A phenylalanine at the end of a helix, beside a leucine and just before a glycine-led loop, marks this site on an NlpC/P60 domain-containing protein from Desulfobulbaceae. The binder is a 119-residue nanobody, numbered sequentially like the target, not by an antibody scheme. Every structure here is modelled, and every verdict on binding is computed from those models, not measured.

Target: MIRTLLPLLLALLLSACGQKQVSYYPASTALADSGQVKQALQRHYQQWRGVPYRIGGSSQSGVDCSAFTQLTYSQLFGVNPGRSTDDQLARGRTVSRGALRPGDLVFFRTGKGKHVGIYFDDGWFVHASASKGVTASTLNRSYWDRNFIAARRY

Starting nanobody: QVQLQESGGGLVQAGGSLRLSCAASGSTFGIILMGWYRQAPGKLRELVAAISSLGVISYADSVKGRFTISRDNAKNTVYLQMNSLKAEDTAVYYCNARQFRSGRTYDYWGQGTQVTVSS

Computed backbone of the complex, before any changes:
Amino acid sequence: MIRTLLPLLLALLLSACGQKQVSYYPASTALADSGQVKQALQRHYQQWRGVPYRIGGSSQSGVDCSAFTQLTYSQLFGVNPGRSTDDQLARGRTVSRGALRPGDLVFFRTGKGKHVGIYFDDGWFVHASASKGVTASTLNRSYWDRNFIAARRY
Amino acid sequence: QVQLQESGGGLVQAGGSLRLSCAASGSTFGIILMGWYRQAPGKLRELVAAISSLGVISYADSVKGRFTISRDNAKNTVYLQMNSLKAEDTAVYYCNARQFRSGRTYDYWGQGTQVTVSS
Repeated sequence: MIRTLLPLLLALLLSACGQKQVSYYPASTALADSGQVKQALQRHYQQWRGVPYRIGGSSQSGVDCSAFTQLTYSQLFGVNPGRSTDDQLARGRTVSRGALRPGDLVFFRTGKGKHVGIYFDDGWFVHASASKGVTASTLNRSYWDRNFIAARRY
Repeated sequence: QVQLQESGGGLVQAGGSLRLSCAASGSTFGIILMGWYRQAPGKLRELVAAISSLGVISYADSVKGRFTISRDNAKNTVYLQMNSLKAEDTAVYYCNARQFRSGRTYDYWGQGTQVTVSS
């Protein structure tokens, strides 16, 4: 059986003319695999827990809530939800509180405006807390329950 | 700027295997995702496999169980092991790297390498 490469070489040459094409790049599909997301979030949280809160901070020397979300999403999933809490709230699709899965973003009203965390499981989420730094908190405590406003799925 | 060098494409019989490599060079700090896309004639470019800097992996459904992506972070290199190749895997395979820097995301693309699966 002999097949020629000539037609494929011609197609390849035509494709080479468009090397710098604008490409559609879908976000990582890993966010749909809840088991992998939970494992990745848990490992990532162990590296970040206790990092102090800092307004405008975007590193392990100090981080704010939306920067923690942005860095986590970028490093684990290659997804950039935006820098600000408002950007992160404006993107993704709406998910009801009863339908939360690992990786969903959860949003709260606070005295400093809006706050964001990453849902883990069983009512727990991870976030950069103004008072505790990077920590885990539960939606089942009255403060977080009372102040919950939205969830977004990326 | 990031430069991507692919290698390992070629002609292979159906059922055979190939291993693609993609090395990133240049300003590689902040690369958070590397992966492979493919484009057959007349079709849109589609994701094949991607791996994040922290090891989270995605596959297209059409390649799960047949293809394996891996990385060598020290060399900024990703590999695609392609087993049980089928005619529908025939395409140009492009390496992609996604860089996160100063709150922004940048995509870089390789030149592409041809994979041809004959029956």

Initially, the binder's CDR1 and CDR2 loops lie along target residues 74 to 78, CDR2 also reaches Gln36, and CDR3 spreads toward Gln70 and Asn80. Replacements always refer to the binder.

The first trial is Leu54→Gly + Arg104→Gln. Leu54 in CDR2 rests against target Gln75 and Leu76, while Arg104 in CDR3 grazes Asn80. The predicted consequence is a gain, making this the current lead. The binder shifts, Gly54 and its neighbour Ser53 hydrogen-bond to the target's Gln75 backbone, and framework Leu47 and Ala50 meet target Tyr25. Losing the leucine may let the loop approach more closely, though neither replacement is tested alone.

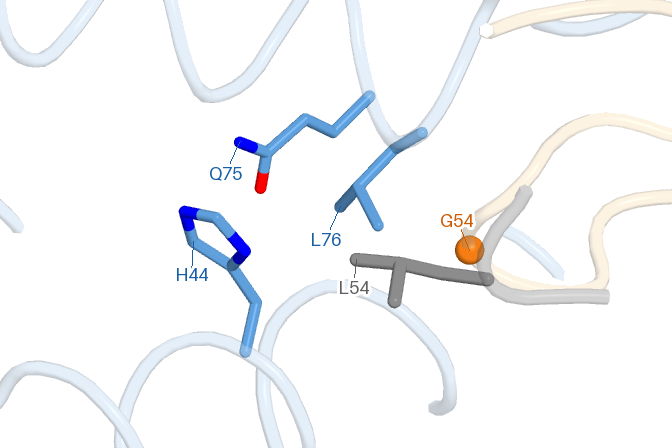
Leu54→Gly near target Gln75 and Leu76, with the old side chain gray, the new one orange and target residues blue. Throughout, dashed lines are the polar contacts of just the one model drawn; the text counts only contacts that most of the models share.

Asp107→Ser alters a CDR3 residue that touches target Ser23 and hydrogen-bonds to its backbone. Predicted binding is greatly diminished, and the lead stands. The model cannot place this variant reliably, perhaps because a short, neutral serine cannot reproduce the carboxylate's bond.

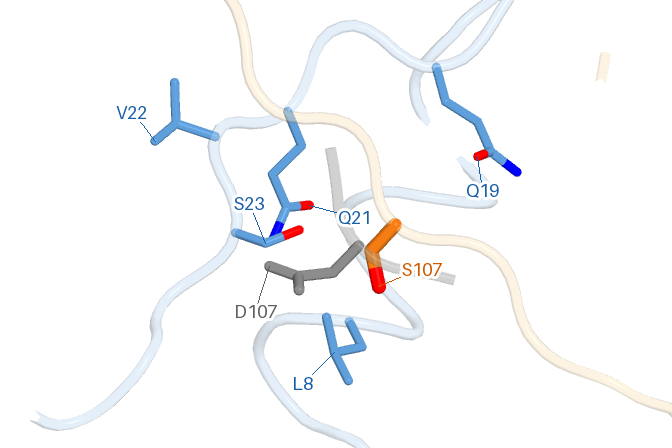
Asp107→Ser near target Gln21, Val22 and Ser23.

Next is Ser52→Glu + Tyr106→Val + Tyr108→Ile. Ser52 in CDR2 hydrogen-bonds to the backbone of target Gln75 and Leu76; in CDR3, Tyr106 touches Lys20 and Tyr108 has no regular partner. Judged against the current lead, the trio confers much weaker predicted binding and is dropped. No dependable complex emerges. Glutamate may be too long and charged for serine's niche, but the lost tyrosines could also matter.

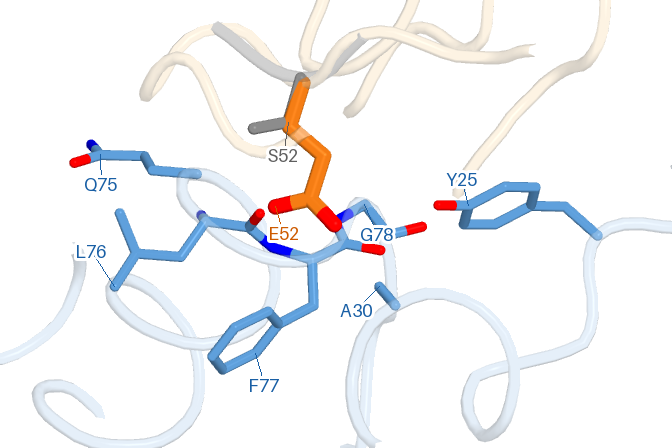
Ser52→Glu, laid onto the earlier pose, near target Gln75, Leu76 and Phe77.

In Ile32→Ser + Val56→Leu, the CDR1 isoleucine touches target Ser74 and Gly78, and the CDR2 valine nestles among Gln36, Leu76 and Phe77. In silico, this looks like a large downgrade and is discarded. Ser32 bonds to the target's Ser74 backbone, while Leu56 trades Leu76 for Ala30 and Val37. Binder Ser52 and Gly54 lose their bonds to Gln75, suggesting that the longer leucine displaces CDR2.

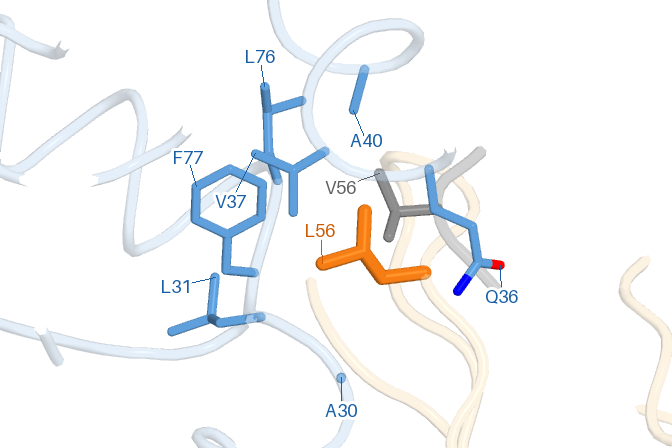
Val56→Leu among target Ala30, Gln36, Val37, Leu76 and Phe77.

Val56→Tyr + Tyr106→Asp changes the same valine and the tyrosine against target Lys20. Modelled binding trails far behind the lead's, so neither is kept. The binder's placement becomes uncertain; a ring may overfill the valine's space, whatever aspartate might offer the lysine.

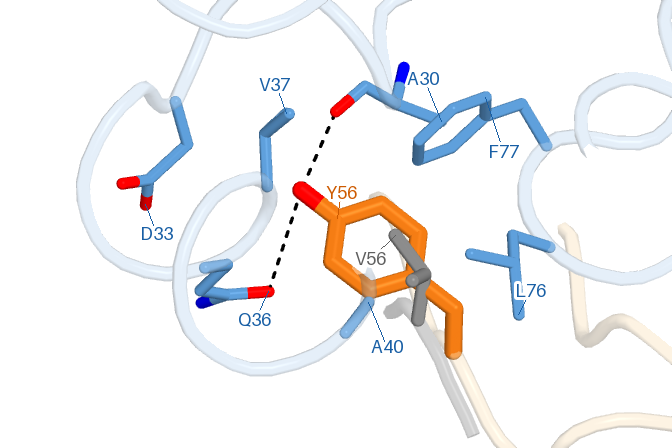
Val56→Tyr near target Gln36, Leu76 and Phe77.

Ser52→Leu + Phe100→Asp replaces the backbone-binding serine and a CDR3 ring lying over target Gln70, Ser74 and Asn80. With both in the sequence, affinity is expected to be much lower, and the lead stays. No trustworthy arrangement results. Leucine lacks the hydroxyl and aspartate the broad nonpolar face, so either could be responsible.

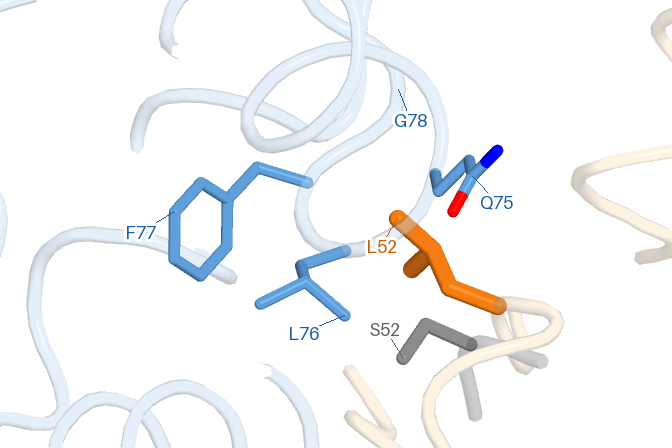
Ser52→Leu beside target Gln75, Leu76 and Phe77.

Leu33→Phe + Val56→Leu involves a CDR1 leucine touching target Tyr25 and Gly78, plus the valine beside Phe77. The computed consequence is a heavy loss, and the pair is set aside. The model settles on no clear complex, possibly because both side chains grow where space is limited.

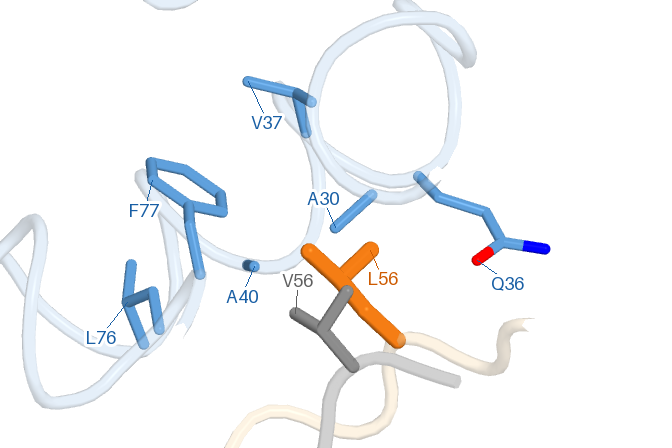
Val56→Leu near target Gln36, Leu76 and Phe77.

Ile32→Val trims a carbon from the side chain against target Ser74 and Gly78. Predicted binding is greatly enhanced, and this becomes the lead. Val32 touches Ser74 and Gln75; in CDR3, Phe100 gains target Leu71 and Thr105 hydrogen-bonds to Asn80. The smaller branched residue probably lets the neighbouring loop seat better.

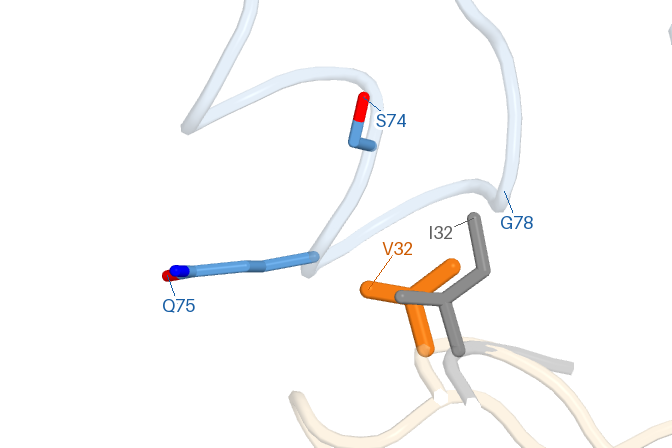
Ile32→Val beside target Ser74, Gln75 and Gly78.

Ser102→Asp changes a CDR3 residue with no lasting target contact. Against the current lead, it confers essentially no change in predicted binding and is not adopted. The aspartate also stays clear of the target, which likely explains the indifference.

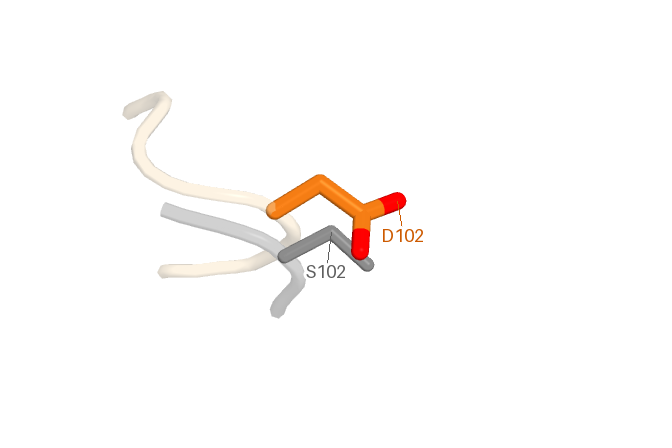
Ser102→Asp, with no target residue close enough to draw.

Val32→Asn + Val56→Leu + Thr105→Ser alters the valines on target Ser74 and Phe77, respectively, and the threonine bonded to Asn80. The calculation shows a steep downgrade, leaving the lead in place. The binding geometry is unresolved. Leu56 is again a suspect, though it never appears alone, and polar asparagine may suit position 32 poorly.

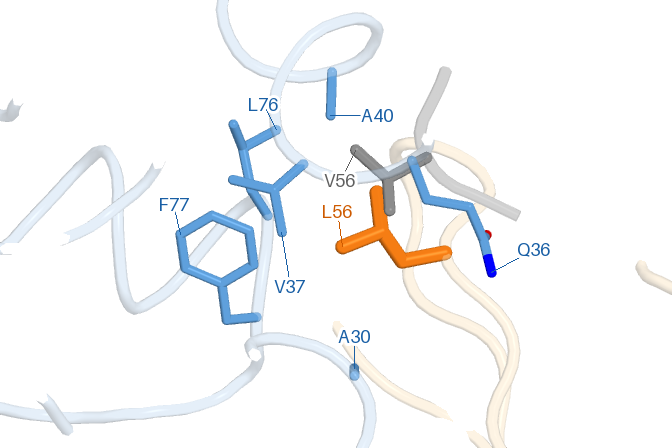
Val56→Leu near target Ala30, Gln36 and Phe77.

Thr28→Ile + Phe29→Ser + Ser102→Asp changes two CDR1 residues and one in CDR3, none steadily touching the target. Modelled binding surpasses the lead's, and all three are carried forward. The new residues stay off the target too, so contacts do not explain the gain. Since Asp102 alone was neutral, the CDR1 pair may contribute, perhaps through loop shape.

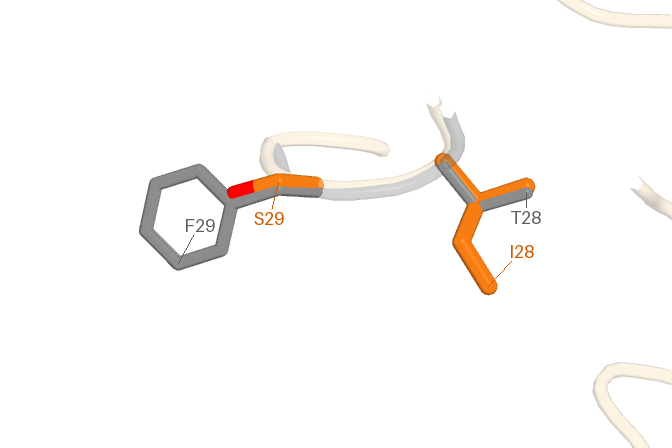
Thr28→Ile + Phe29→Ser, with the old binder laid onto the new pose and no target residue close enough to draw.

Ser52→Pro + Val56→Pro + Phe100→Leu replaces the serine bonded to the target backbone, the valine beside Phe77, and the ring on Gln70, Leu71 and Ser74. Expected affinity is far lower, and the lead holds. The binder shifts: Pro52 retains only its Leu76 contact, Pro56 only Gln36, and Leu100 only Gln70. Binder Gly54 and Ile57 lose backbone bonds to Arg43 and Gln36, plausibly because the prolines distort CDR2.

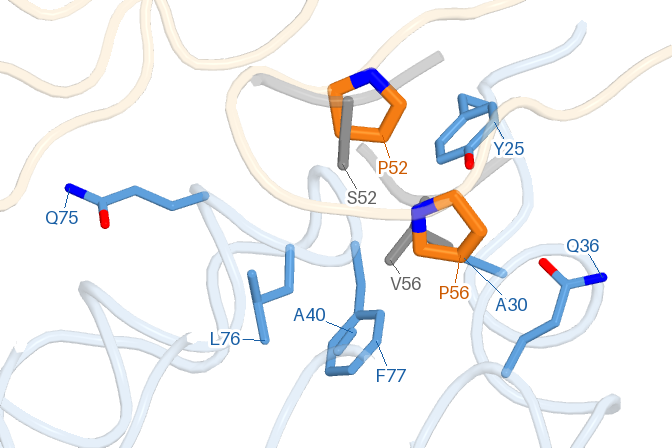
Val56→Pro + Ser52→Pro near target Gln36, Gln75, Leu76 and Phe77.

Val32→Ser + Leu33→Asn + Arg101→His changes the CDR1 pair covering target Ser74, Gln75 and Gly78, plus a CDR3 arginine without a steady partner. The prediction is a large loss, so none is retained. No convincing complex forms in the model; making both CDR1 residues polar probably sacrifices useful packing.

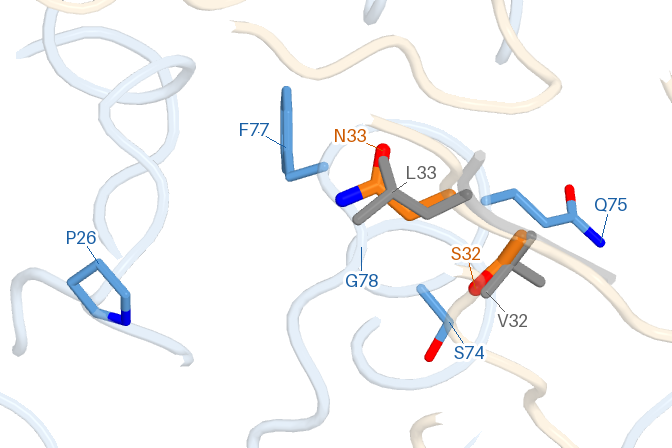
Val32→Ser + Leu33→Asn near target Ser74, Gln75 and Gly78.

Ser52→Asp + Phe100→Gln revisits the serine at target Gln75 and Leu76 and the ring over Leu71. Computed binding is sharply diminished, and the lead is unchanged. The pose is indeterminate. Aspartate cannot normally donate a hydrogen bond as serine does, and glutamine is a poor substitute for an aromatic surface.

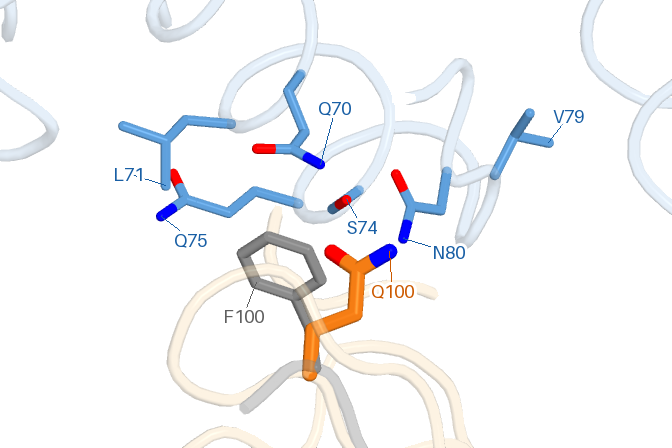
Phe100→Gln, laid onto the earlier pose, near target Gln70, Leu71 and Ser74.

In Val32→Pro + Gly103→Arg, the valine touches target Ser74 and Gln75, and the CDR3 glycine's backbone bonds to Asn80. Relative to the lead, the pair confers far poorer predicted binding and is dropped. Pro32 keeps only Ser74, while Arg103 forms a salt bridge with target Asp87 but approaches the like-charged Arg91. The binder shifts, separating Val56 from Phe77 and breaking Arg98's bond to Gly78, losses the salt bridge apparently cannot repay.

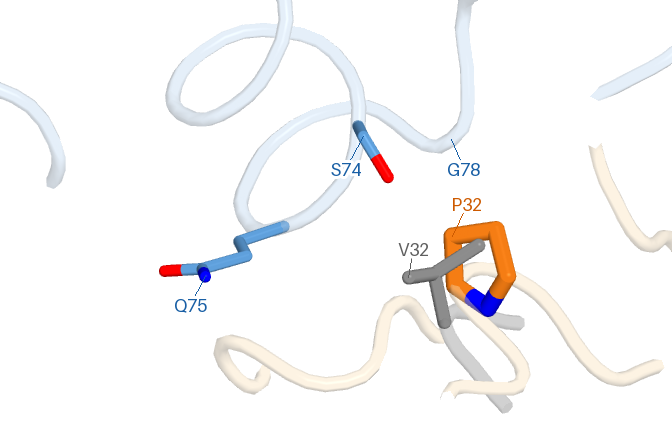
Val32→Pro beside target Ser74, Gln75 and Gly78.

Val56→Phe + Gly103→Arg enlarges the valine against target Leu76 and Phe77 and the glycine at Asn80. In the model, this is a major downgrade, and neither is kept. The binder moves, Phe56 swaps Leu76 for Ala30 and Val37, and Arg103 merely brushes the surface. Gly54's bond to target Arg43 disappears, consistent with extra bulk unseating the loops.

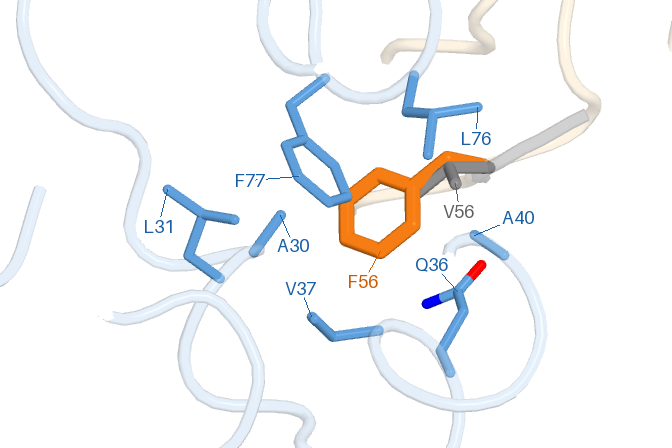
Val56→Phe among target Ala30, Gln36, Val37, Leu76 and Phe77.

Val32→Ile + Ser53→Glu + Gly55→Ala changes the valine on target Ser74 and Gln75, the serine bonded to Gln75's backbone, and a CDR2 glycine skimming Gln36 and Arg43. Predicted binding falls well short of the lead's, so the variant is discarded. Ile32 touches only Ser74, Glu53 loses the bond, and Ala55 hardly meets Gln36. Thr105 releases target Asn80, reversing a gain seen with Val32 and implicating isoleucine as part of the cause.

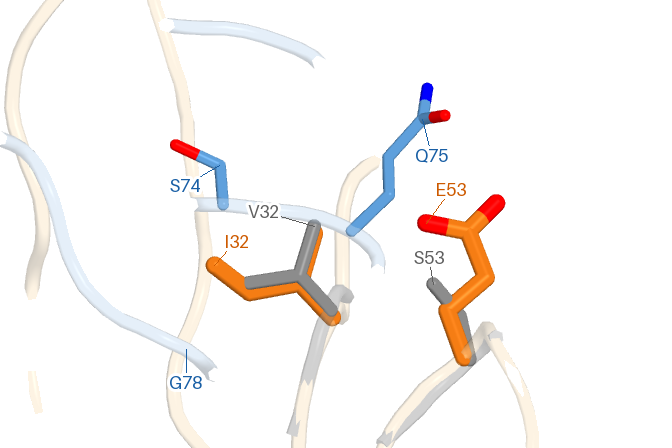
Val32→Ile + Ser53→Glu near target Ser74, Gln75 and Gly78.

The best design therefore carries Thr28→Ile + Phe29→Ser + Ile32→Val + Leu54→Gly + Ser102→Asp + Arg104→Gln. Its interface is modelled with confidence, and its predicted binding is far better than the start's.

Final nanobody: QVQLQESGGGLVQAGGSLRLSCAASGSISGIVLMGWYRQAPGKLRELVAAISSGGVISYADSVKGRFTISRDNAKNTVYLQMNSLKAEDTAVYYCNARQFRDGQTYDYWGQGTQVTVSS

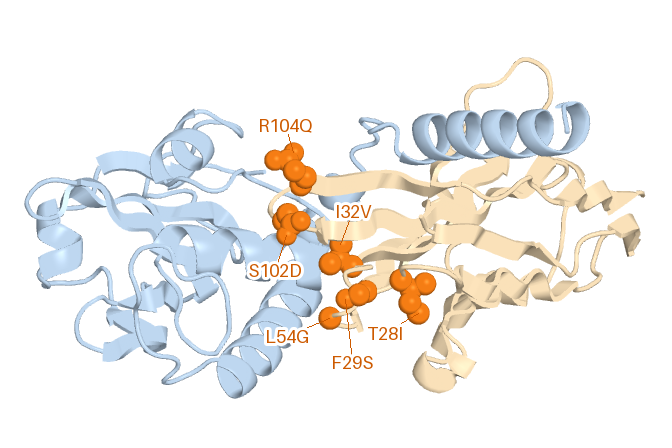
The final complex, with the target pale blue, the binder pale orange and side chains differing from the start as orange spheres.

For this target, the predictions favor a compact CDR2 that bonds to the helix's backbone: Ser52 and Ser53 at Gln75, with Ser52 also reaching Leu76, and Gly54 close enough to engage both Gln75 and Arg43. Binder Ile57 adds a backbone bond to Gln36. Modest nonpolar side chains do the packing, with Val32 on target Ser74 and Gln75, Leu33 on Gly78, and Val56 among Gln36, Leu76 and Phe77. In CDR3, the models favor an aromatic Phe100 over Gln70, Leu71 and Ser74, Arg98 bonded to Gly78, and Gly103 and Thr105 bonded to Asn80. Asp107 is worth keeping, although it is not among the final design's main contacts.

The predictions disfavor bulk at binder positions 56 and 103, polar residues at 32 and 33, prolines at these loop contacts, and replacing Ser52 or Phe100. Most of those warnings come from combined replacements, so they are less certain than the preference for valine over isoleucine at 32 and aspartate over serine at 107.